Binding a helical patch on an HdeA/HdeB family protein

A tyrosine stood beside a tryptophan on a helix of the target, an HdeA/HdeB family protein, offering both an aromatic ring and a hydrogen-bonding hydroxyl. Around it lay nonpolar side chains, several lysines and an arginine. A nanobody against this site was changed by a script, each variant being made from the best design so far. Structures and changes in binding were all predicted by computation, and none was checked by measurement.

Target sequence: MRKLFWLVGISLVASTSVQAQVELKTYANADGYIDVQKLTCKQLVNTYQEDADFLGVWYSGWYNGLAKKHAINVPRVKENIHQVIVYCKANNDKTIIQAIDAILKSEKKK

Starting nanobody: QLQLVETGGGLVKPGGSLRLSCVVSGFSDSAYIMAWVRQAPGKELEWVSSIDDADGDTYYEDSVKGRFTISTDNAKNTLYLQMSSLKPEDTAVYYCARIDLLEAFLGKGFLHWGQGTQVTVSS

Computed backbone of the complex, before any changes:
Amino acid sequence: MRKLFWLVGISLVASTSVQAQVELKTYANADGYIDVQKLTCKQLVNTYQEDADFLGVWYSGWYNGLAKKHAINVPRVKENIHQVIVYCKANNDKTIIQAIDAILKSEKKK
Amino acid sequence: QLQLVETGGGLVKPGGSLRLSCVVSGFSDSAYIMAWVRQAPGKELEWVSSIDDADGDTYYEDSVKGRFTISTDNAKNTLYLQMSSLKPEDTAVYYCARIDLLEAFLGKGFLHWGQGTQVTVSS
């Protein structure tokens, strides 16, 4: 008496949920304004990469303007924006400002 | 509560040098920028130099470039301004300032000042 062997192919599919990307303007009010003090990490990671980079450059400009900087280190700015996005993927409940503060404090330790 | 205390001011002849110090005490859990700001008699406040604590990048007002150097010693919680080739136009009260970035982004009371130290450049 032969039992049929069921071929148990266990694919451990790490489900990366594909989230619909959200245009940045979706976060704006009817007049097109966004309160950048309140933007969340969840909003940052759910927008298109181009919009996430746009926000990153905007915050970088605000930060560097407070320091009176007239120049940026391009590789460092790009890496810092990337690290903020990575931080936000793991910390959806934080604001973008809190994420920036964490990354800047982490850079100081180097 | 943060306190900033400037020292190292004094009377110096033109071409001389001074080193200003600013000791920071108290606690803040924010990324920050340190700055030197000066006010000459009868003049407006002038932003002299700043340093970004996170990456060490610096700013200098054009009239002091090449003559002044801003630096920090984090082990001593101290900001420095090394001033060289001093001119009579550098005569001012020099203030240490700290900008707390998280508070600045939140529109809160983010700017902290010391009491100032007098620098006088005269023959």

Numbering ran sequentially along each chain, without an antibody scheme. At the start, the binder's CDR1 loop lay against target Asp101, Leu104, Lys105 and Lys108. Its CDR2 aspartates paired with target Lys69, Arg76 and Lys108, while Leu101 and Phe105 of CDR3 both rested on that tyrosine, Tyr63.

The first variant combined D52A in CDR2 with F105L in CDR3, and computed binding stayed about level. Binder Ala52 gave up the aspartate's hydrogen bond to target Tyr63 and salt bridge to Lys69. Binder Leu105 kept the backbone hydrogen bond to target Gln37 and the packing against Trp62 and Ile97, but lost Tyr63. A new contact between binder Leu102 and target Asp101 may have offset these losses.

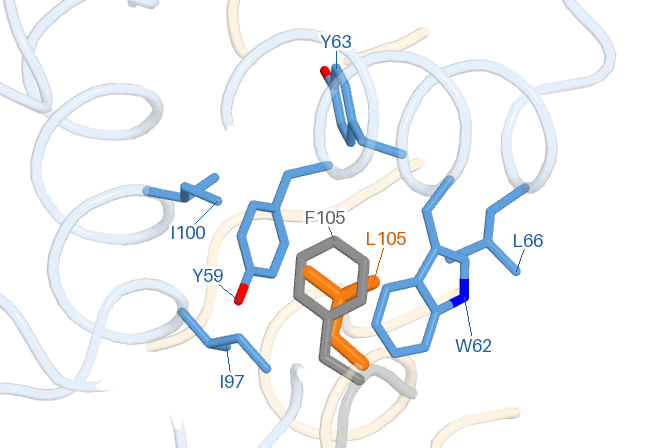
F105L is shown near target Trp62, Tyr63 and Ile97, with the old side chain gray, the new one orange and target residues blue. These views use one predicted model apiece and draw its polar contacts as dashes; the discussion ignores those that don't recur across predictions.

D29Q and I33M, both in CDR1, left the modelled interaction essentially unchanged. Uncharged binder Gln29 kept the backbone hydrogen bond to target Lys105 without the salt bridge. Binder Met33 retained target Ala67 and exchanged Leu66 for Tyr63. Binder Asp55 also lost its salt bridge to target Lys69, though added packing elsewhere perhaps compensated.

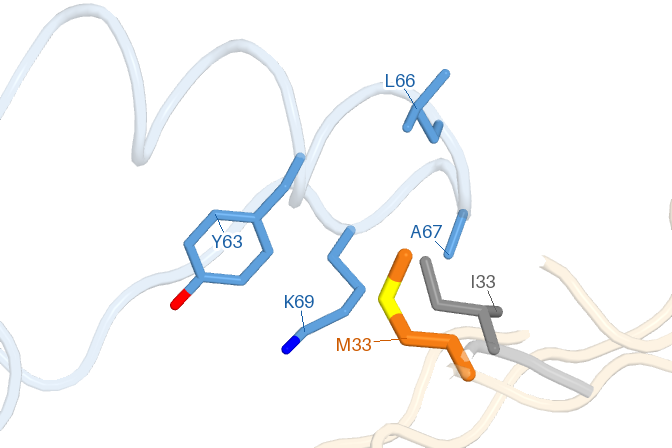
I33M is shown with target Tyr63, Leu66 and Ala67.

I33P in CDR1 with S50F in CDR2 gave a large predicted loss. Binder Ile33 had rested against target Leu66 and Ala67, and binder Ser50 had hydrogen-bonded to the Ala67 backbone. No reliable bound structure emerged. Proline could have distorted the chain, or phenylalanine could have crowded the space that had held a small hydroxyl.

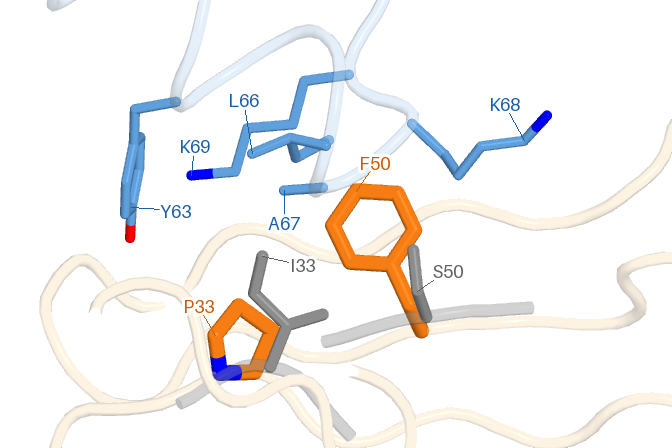
I33P and S50F appear beside target Leu66, Ala67 and Lys68.

With S50N and D53N in CDR2, computed binding hardly moved. Binder Asn50 preserved the hydrogen bond to the target Ala67 backbone, whereas Asn53 lost the aspartate's packing and salt bridge with target Lys108. Binder Tyr32 also released that lysine, and binder Ile33 left target Leu66. The Lys108 contacts therefore seemed dispensable in this setting.

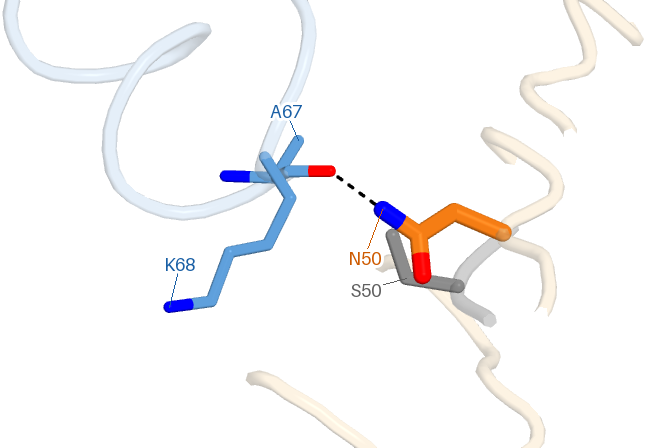
S50N is drawn with target Ala67 and Lys68.

The CDR3 pair L102E and G107P was inferior by the score. Binder Leu102 had only grazed target Ile97 and Asp101, as binder Gly107 had grazed target Gln37. The variant could not be placed with confidence, so repulsion between the glutamate and Asp101, or loop strain from proline, remained conjecture.

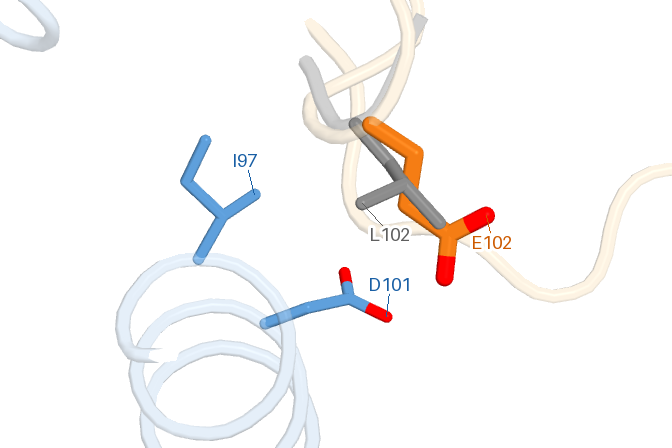
L102E is shown beside target Ile97 and Asp101.

After S30H in CDR1 and F105W in CDR3, computed binding went down. Binder Ser30 had scarcely met target Asp101, while binder Phe105 had nestled against target Trp62, Tyr63 and Ile97. Tryptophan might have been too bulky there, but the bound arrangement was uncertain and the histidine could also have contributed.

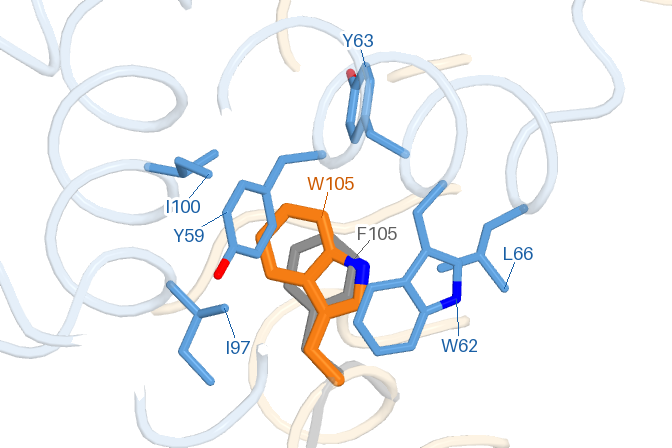
F105W appears among target Trp62, Tyr63, Leu66 and Ile97.

L101F and L106S, both in CDR3, produced a predicted gain. Binder Leu101 had touched target Tyr63 and Leu66; Phe101 kept Tyr63, left Leu66, and reached Ile97, Ile100, Asp101 and Leu104. Binder Ser106, like the leucine before it, merely brushed target Gln37. Elsewhere, binder Leu102 settled against target Asp101, and binder Tyr32 lost its hydrogen bond to target Lys108. A broad ring spanning two helical stretches was the likelier cause, although the edits were not separated. Both were carried forward, and this variant replaced the start as the best design so far.

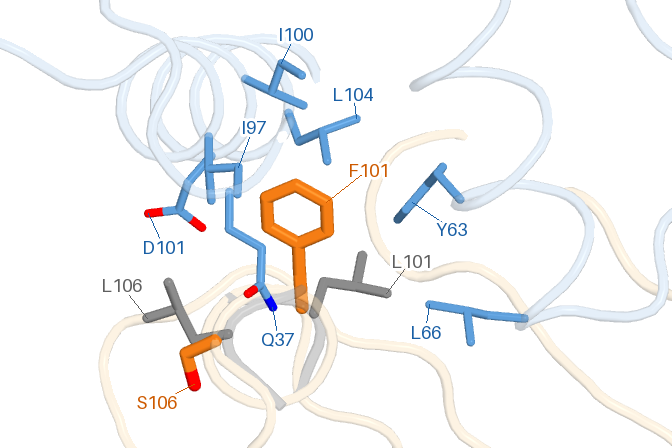
L101F and L106S are shown with target Gln37, Tyr63, Ile97, Ile100 and Leu104.

F105K alone made the modelled interaction weaker. In the best design so far, binder Phe105 lay against target Trp62, Leu66 and Ile97 and made a backbone hydrogen bond to Gln37. Lysine kept only a glancing contact with Gln37, and binder Asp57 lost its salt bridges to target Lys69 and Arg76. A charged group is costly to remove from water, which probably made it a poor match for this nonpolar patch.

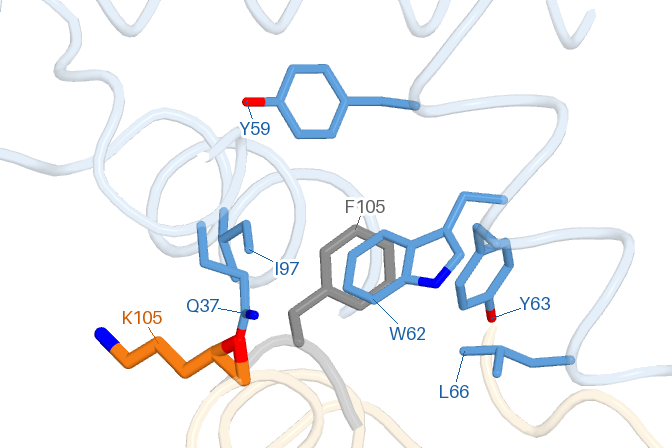
F105K is drawn with target Gln37, Trp62, Leu66 and Ile97.

F105G together with S106D brought a predicted loss. Neither new CDR3 residue held a lasting contact with the target, and binder Asp57 no longer leaned on target Lys69. Glycine had no side chain to replace the ring's packing, a plausible explanation, though the added charge next door may have mattered too.

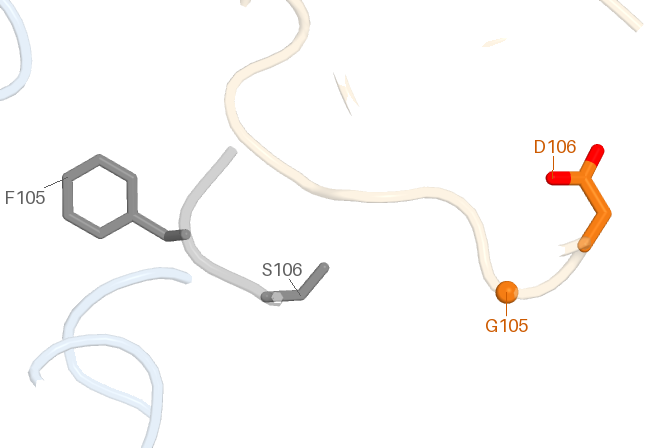
F105G and S106D are shown with the old binder laid onto the new pose and no target residue near enough to draw.

For D53I in CDR2 with S106A in CDR3, computed binding went down. Binder Ile53 could not form the salt bridge to target Lys108 and hardly reached it, while binder Ala106 stayed at the fringe of target Gln37. Binder Asp57 also let go of target Lys69, and binder Tyr59 of target Lys68. Since the Asn53 variant had tolerated losing the Lys108 bridge, this wider loosening may have counted for more.

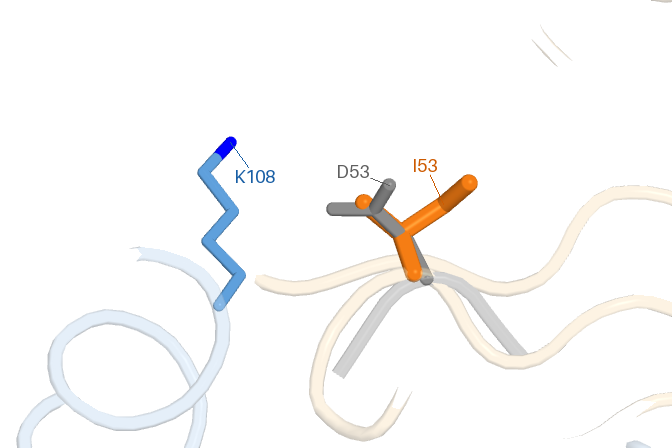
D53I appears next to target Lys108.

The single edit F105I proved inferior by the score. Binder Ile105 kept the backbone hydrogen bond to target Gln37 and contact with Trp62 and Ile97, trading Leu66 for the target's Tyr59. Binder Phe101 and Ala104 even gained contact with target Trp62, and binder Tyr32 regained its bond to target Lys108. The contacts did not explain the loss; perhaps a side chain branched near the backbone fitted less well than a flat ring.

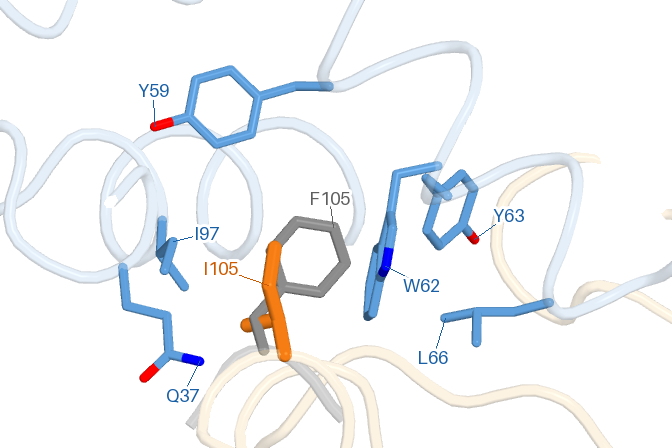
F105I is shown among target Tyr59, Trp62, Leu66 and Ile97.

S50W and A54K in CDR2 weakened the modelled interaction. Binder Trp50 kept the bond to the target Ala67 backbone, added one to that of Lys68, and pressed against Lys68 and Lys69. Binder Lys54 still touched target Leu104. However, binder Ile33 lost its packing with target Leu66, and binder Asp52 with target Tyr63 and Lys69. The indole may have displaced its neighbours, or the new positive charge may have suited the lysine-rich surface poorly.

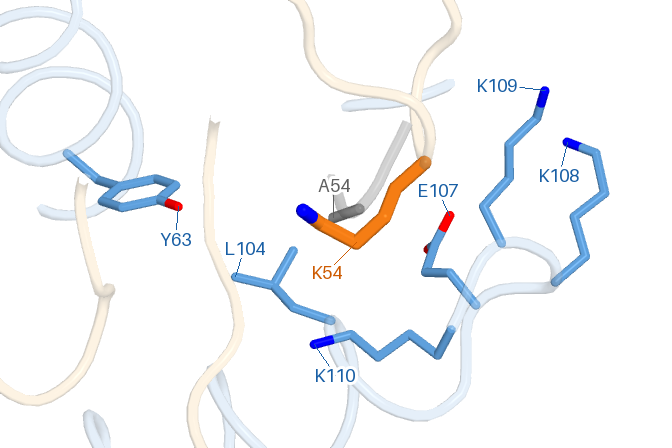
A54K is drawn with target Leu104, Glu107 and Lys108.

D53P with Y59R, also in CDR2, led to a predicted loss. Binder Pro53 touched target Lys108 without a salt bridge, and binder Arg59 lay against target Lys69 where the tyrosine had met Lys68. Binder Asp52 lost its hold on target Tyr63, and binder Ile33 on target Leu66. Together the edits made the loop less negative opposite a positive surface, a possible cause alongside proline's rigidity.

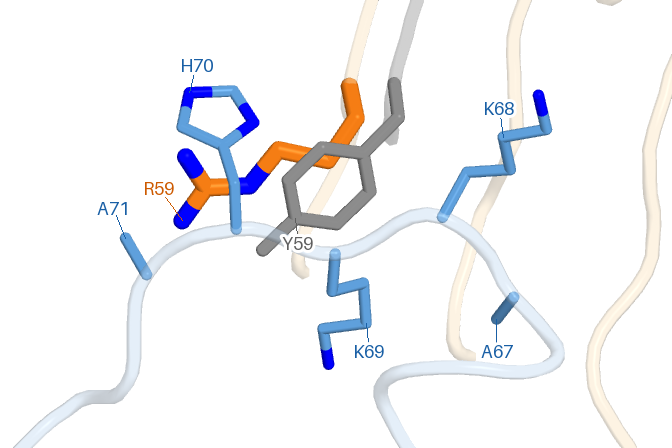
Y59R appears beside target Lys68, Lys69 and His70.

With A54S in CDR2 and L102P in CDR3, computed binding went up sharply. Binder residue 54 still rested on target Leu104, and binder residue 102 on target Asp101. Binder Ile33 lost target Leu66, and binder Asp52 lost its hydrogen bond and packing with target Tyr63, so the contacts did not account for the gain. Proline might have held CDR3 in its bound shape, or serine might have suited a partly exposed position. Both edits entered the best design so far.

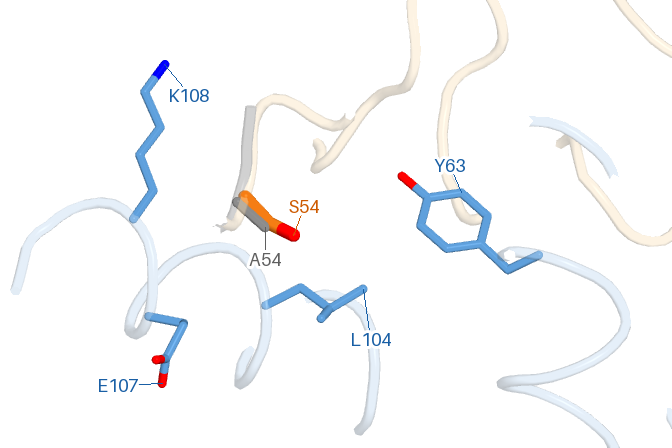
A54S is shown with target Tyr63, Leu104, Glu107 and Lys108.

A31R in CDR1 and F105V in CDR3 made the modelled interaction much weaker. Binder Ala31 had made a backbone hydrogen bond to target Asp101 and sat against Leu104, while binder Phe105 had covered target Tyr59, Trp62 and Ile97. There was no trustworthy complex to inspect, but arginine may have been too large for its place and valine too short.

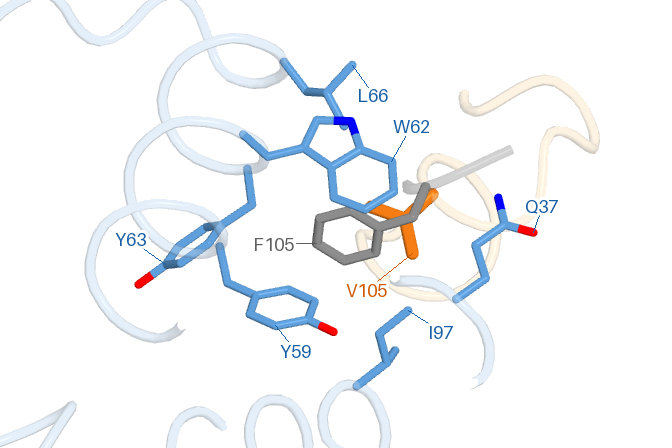
F105V is drawn among target Tyr59, Trp62 and Ile97.

Y32F in CDR1 plus G109Y in CDR3 was far inferior by the score. Binder Tyr32 had by then formed a backbone hydrogen bond with target Tyr63, and binder Gly109 had lightly touched target Leu66. With the new arrangement uncertain, the missing hydroxyl and the ring replacing glycine both remained possible causes.

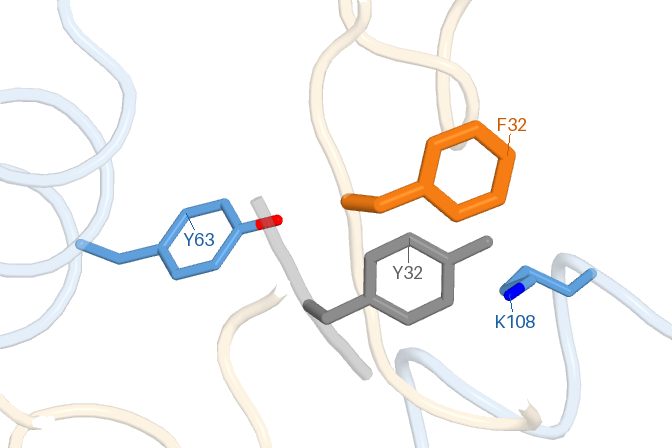
Y32F appears with target Tyr63 and Lys108.

D52S in CDR2, made alone, yielded a predicted gain and was kept. Binder Asp52 had packed against target Lys69 and formed a salt bridge with it; Ser52 made a hydrogen bond to it instead. With binder Asp55 and Asp57 nearby, serine may have eased the crowding of negative charge while still giving the lysine a polar partner. The earlier alanine, tried in a different background, had lacked that hydroxyl.

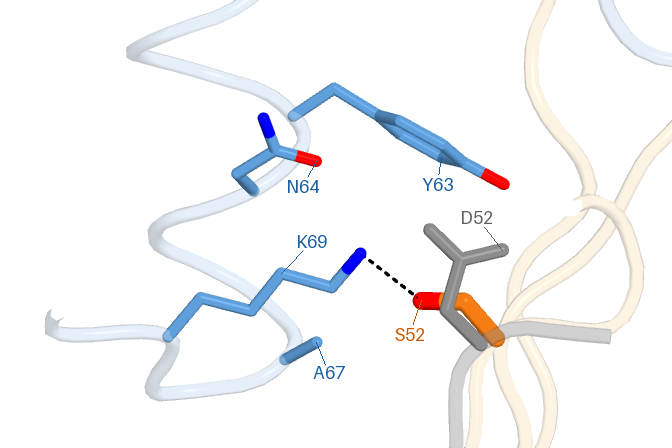
D52S is shown with target Tyr63, Asn64, Ala67 and Lys69.

This last variant was the best overall and far superior to the start by the score. It carried D52S, A54S, L101F, L102P and L106S, and its interface was predicted with confidence.

Final nanobody: QLQLVETGGGLVKPGGSLRLSCVVSGFSDSAYIMAWVRQAPGKELEWVSSISDSDGDTYYEDSVKGRFTISTDNAKNTLYLQMSSLKPEDTAVYYCARIDFPEAFSGKGFLHWGQGTQVTVSS

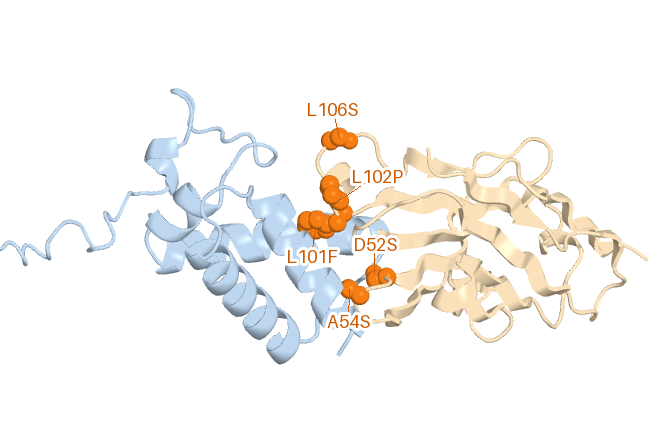
The whole final complex is shown with the target pale blue, the binder pale orange and side chains differing from the start as orange spheres.

The predictions favored two phenylalanines in CDR3 on the target's nonpolar helical surface. Binder Phe101 spanned target Tyr63, Ile97, Ile100 and Leu104, and binder Phe105 finally met target Trp58, Tyr59, Trp62 and Ile97. At binder position 105, lysine and isoleucine each lowered computed binding, and leucine was the only replacement in a variant that held level. Binder Pro102 and Ser54 were favored as a pair, their separate shares unknown.

Around that core, the predictions favored a small or moderate nonpolar side chain at binder positions 31 and 33, serines at 50 and 52, and retained aspartates at 29, 53, 55 and 57 facing target Lys105, Lys108, Lys69 and Arg76. Not every salt bridge was needed, and at binder position 52 a neutral hydrogen bond was preferred. The changes to avoid, judged mostly from paired edits, were added positive charge, bulky rings at binder positions 50 and 109, and proline at 33, 53 or 107.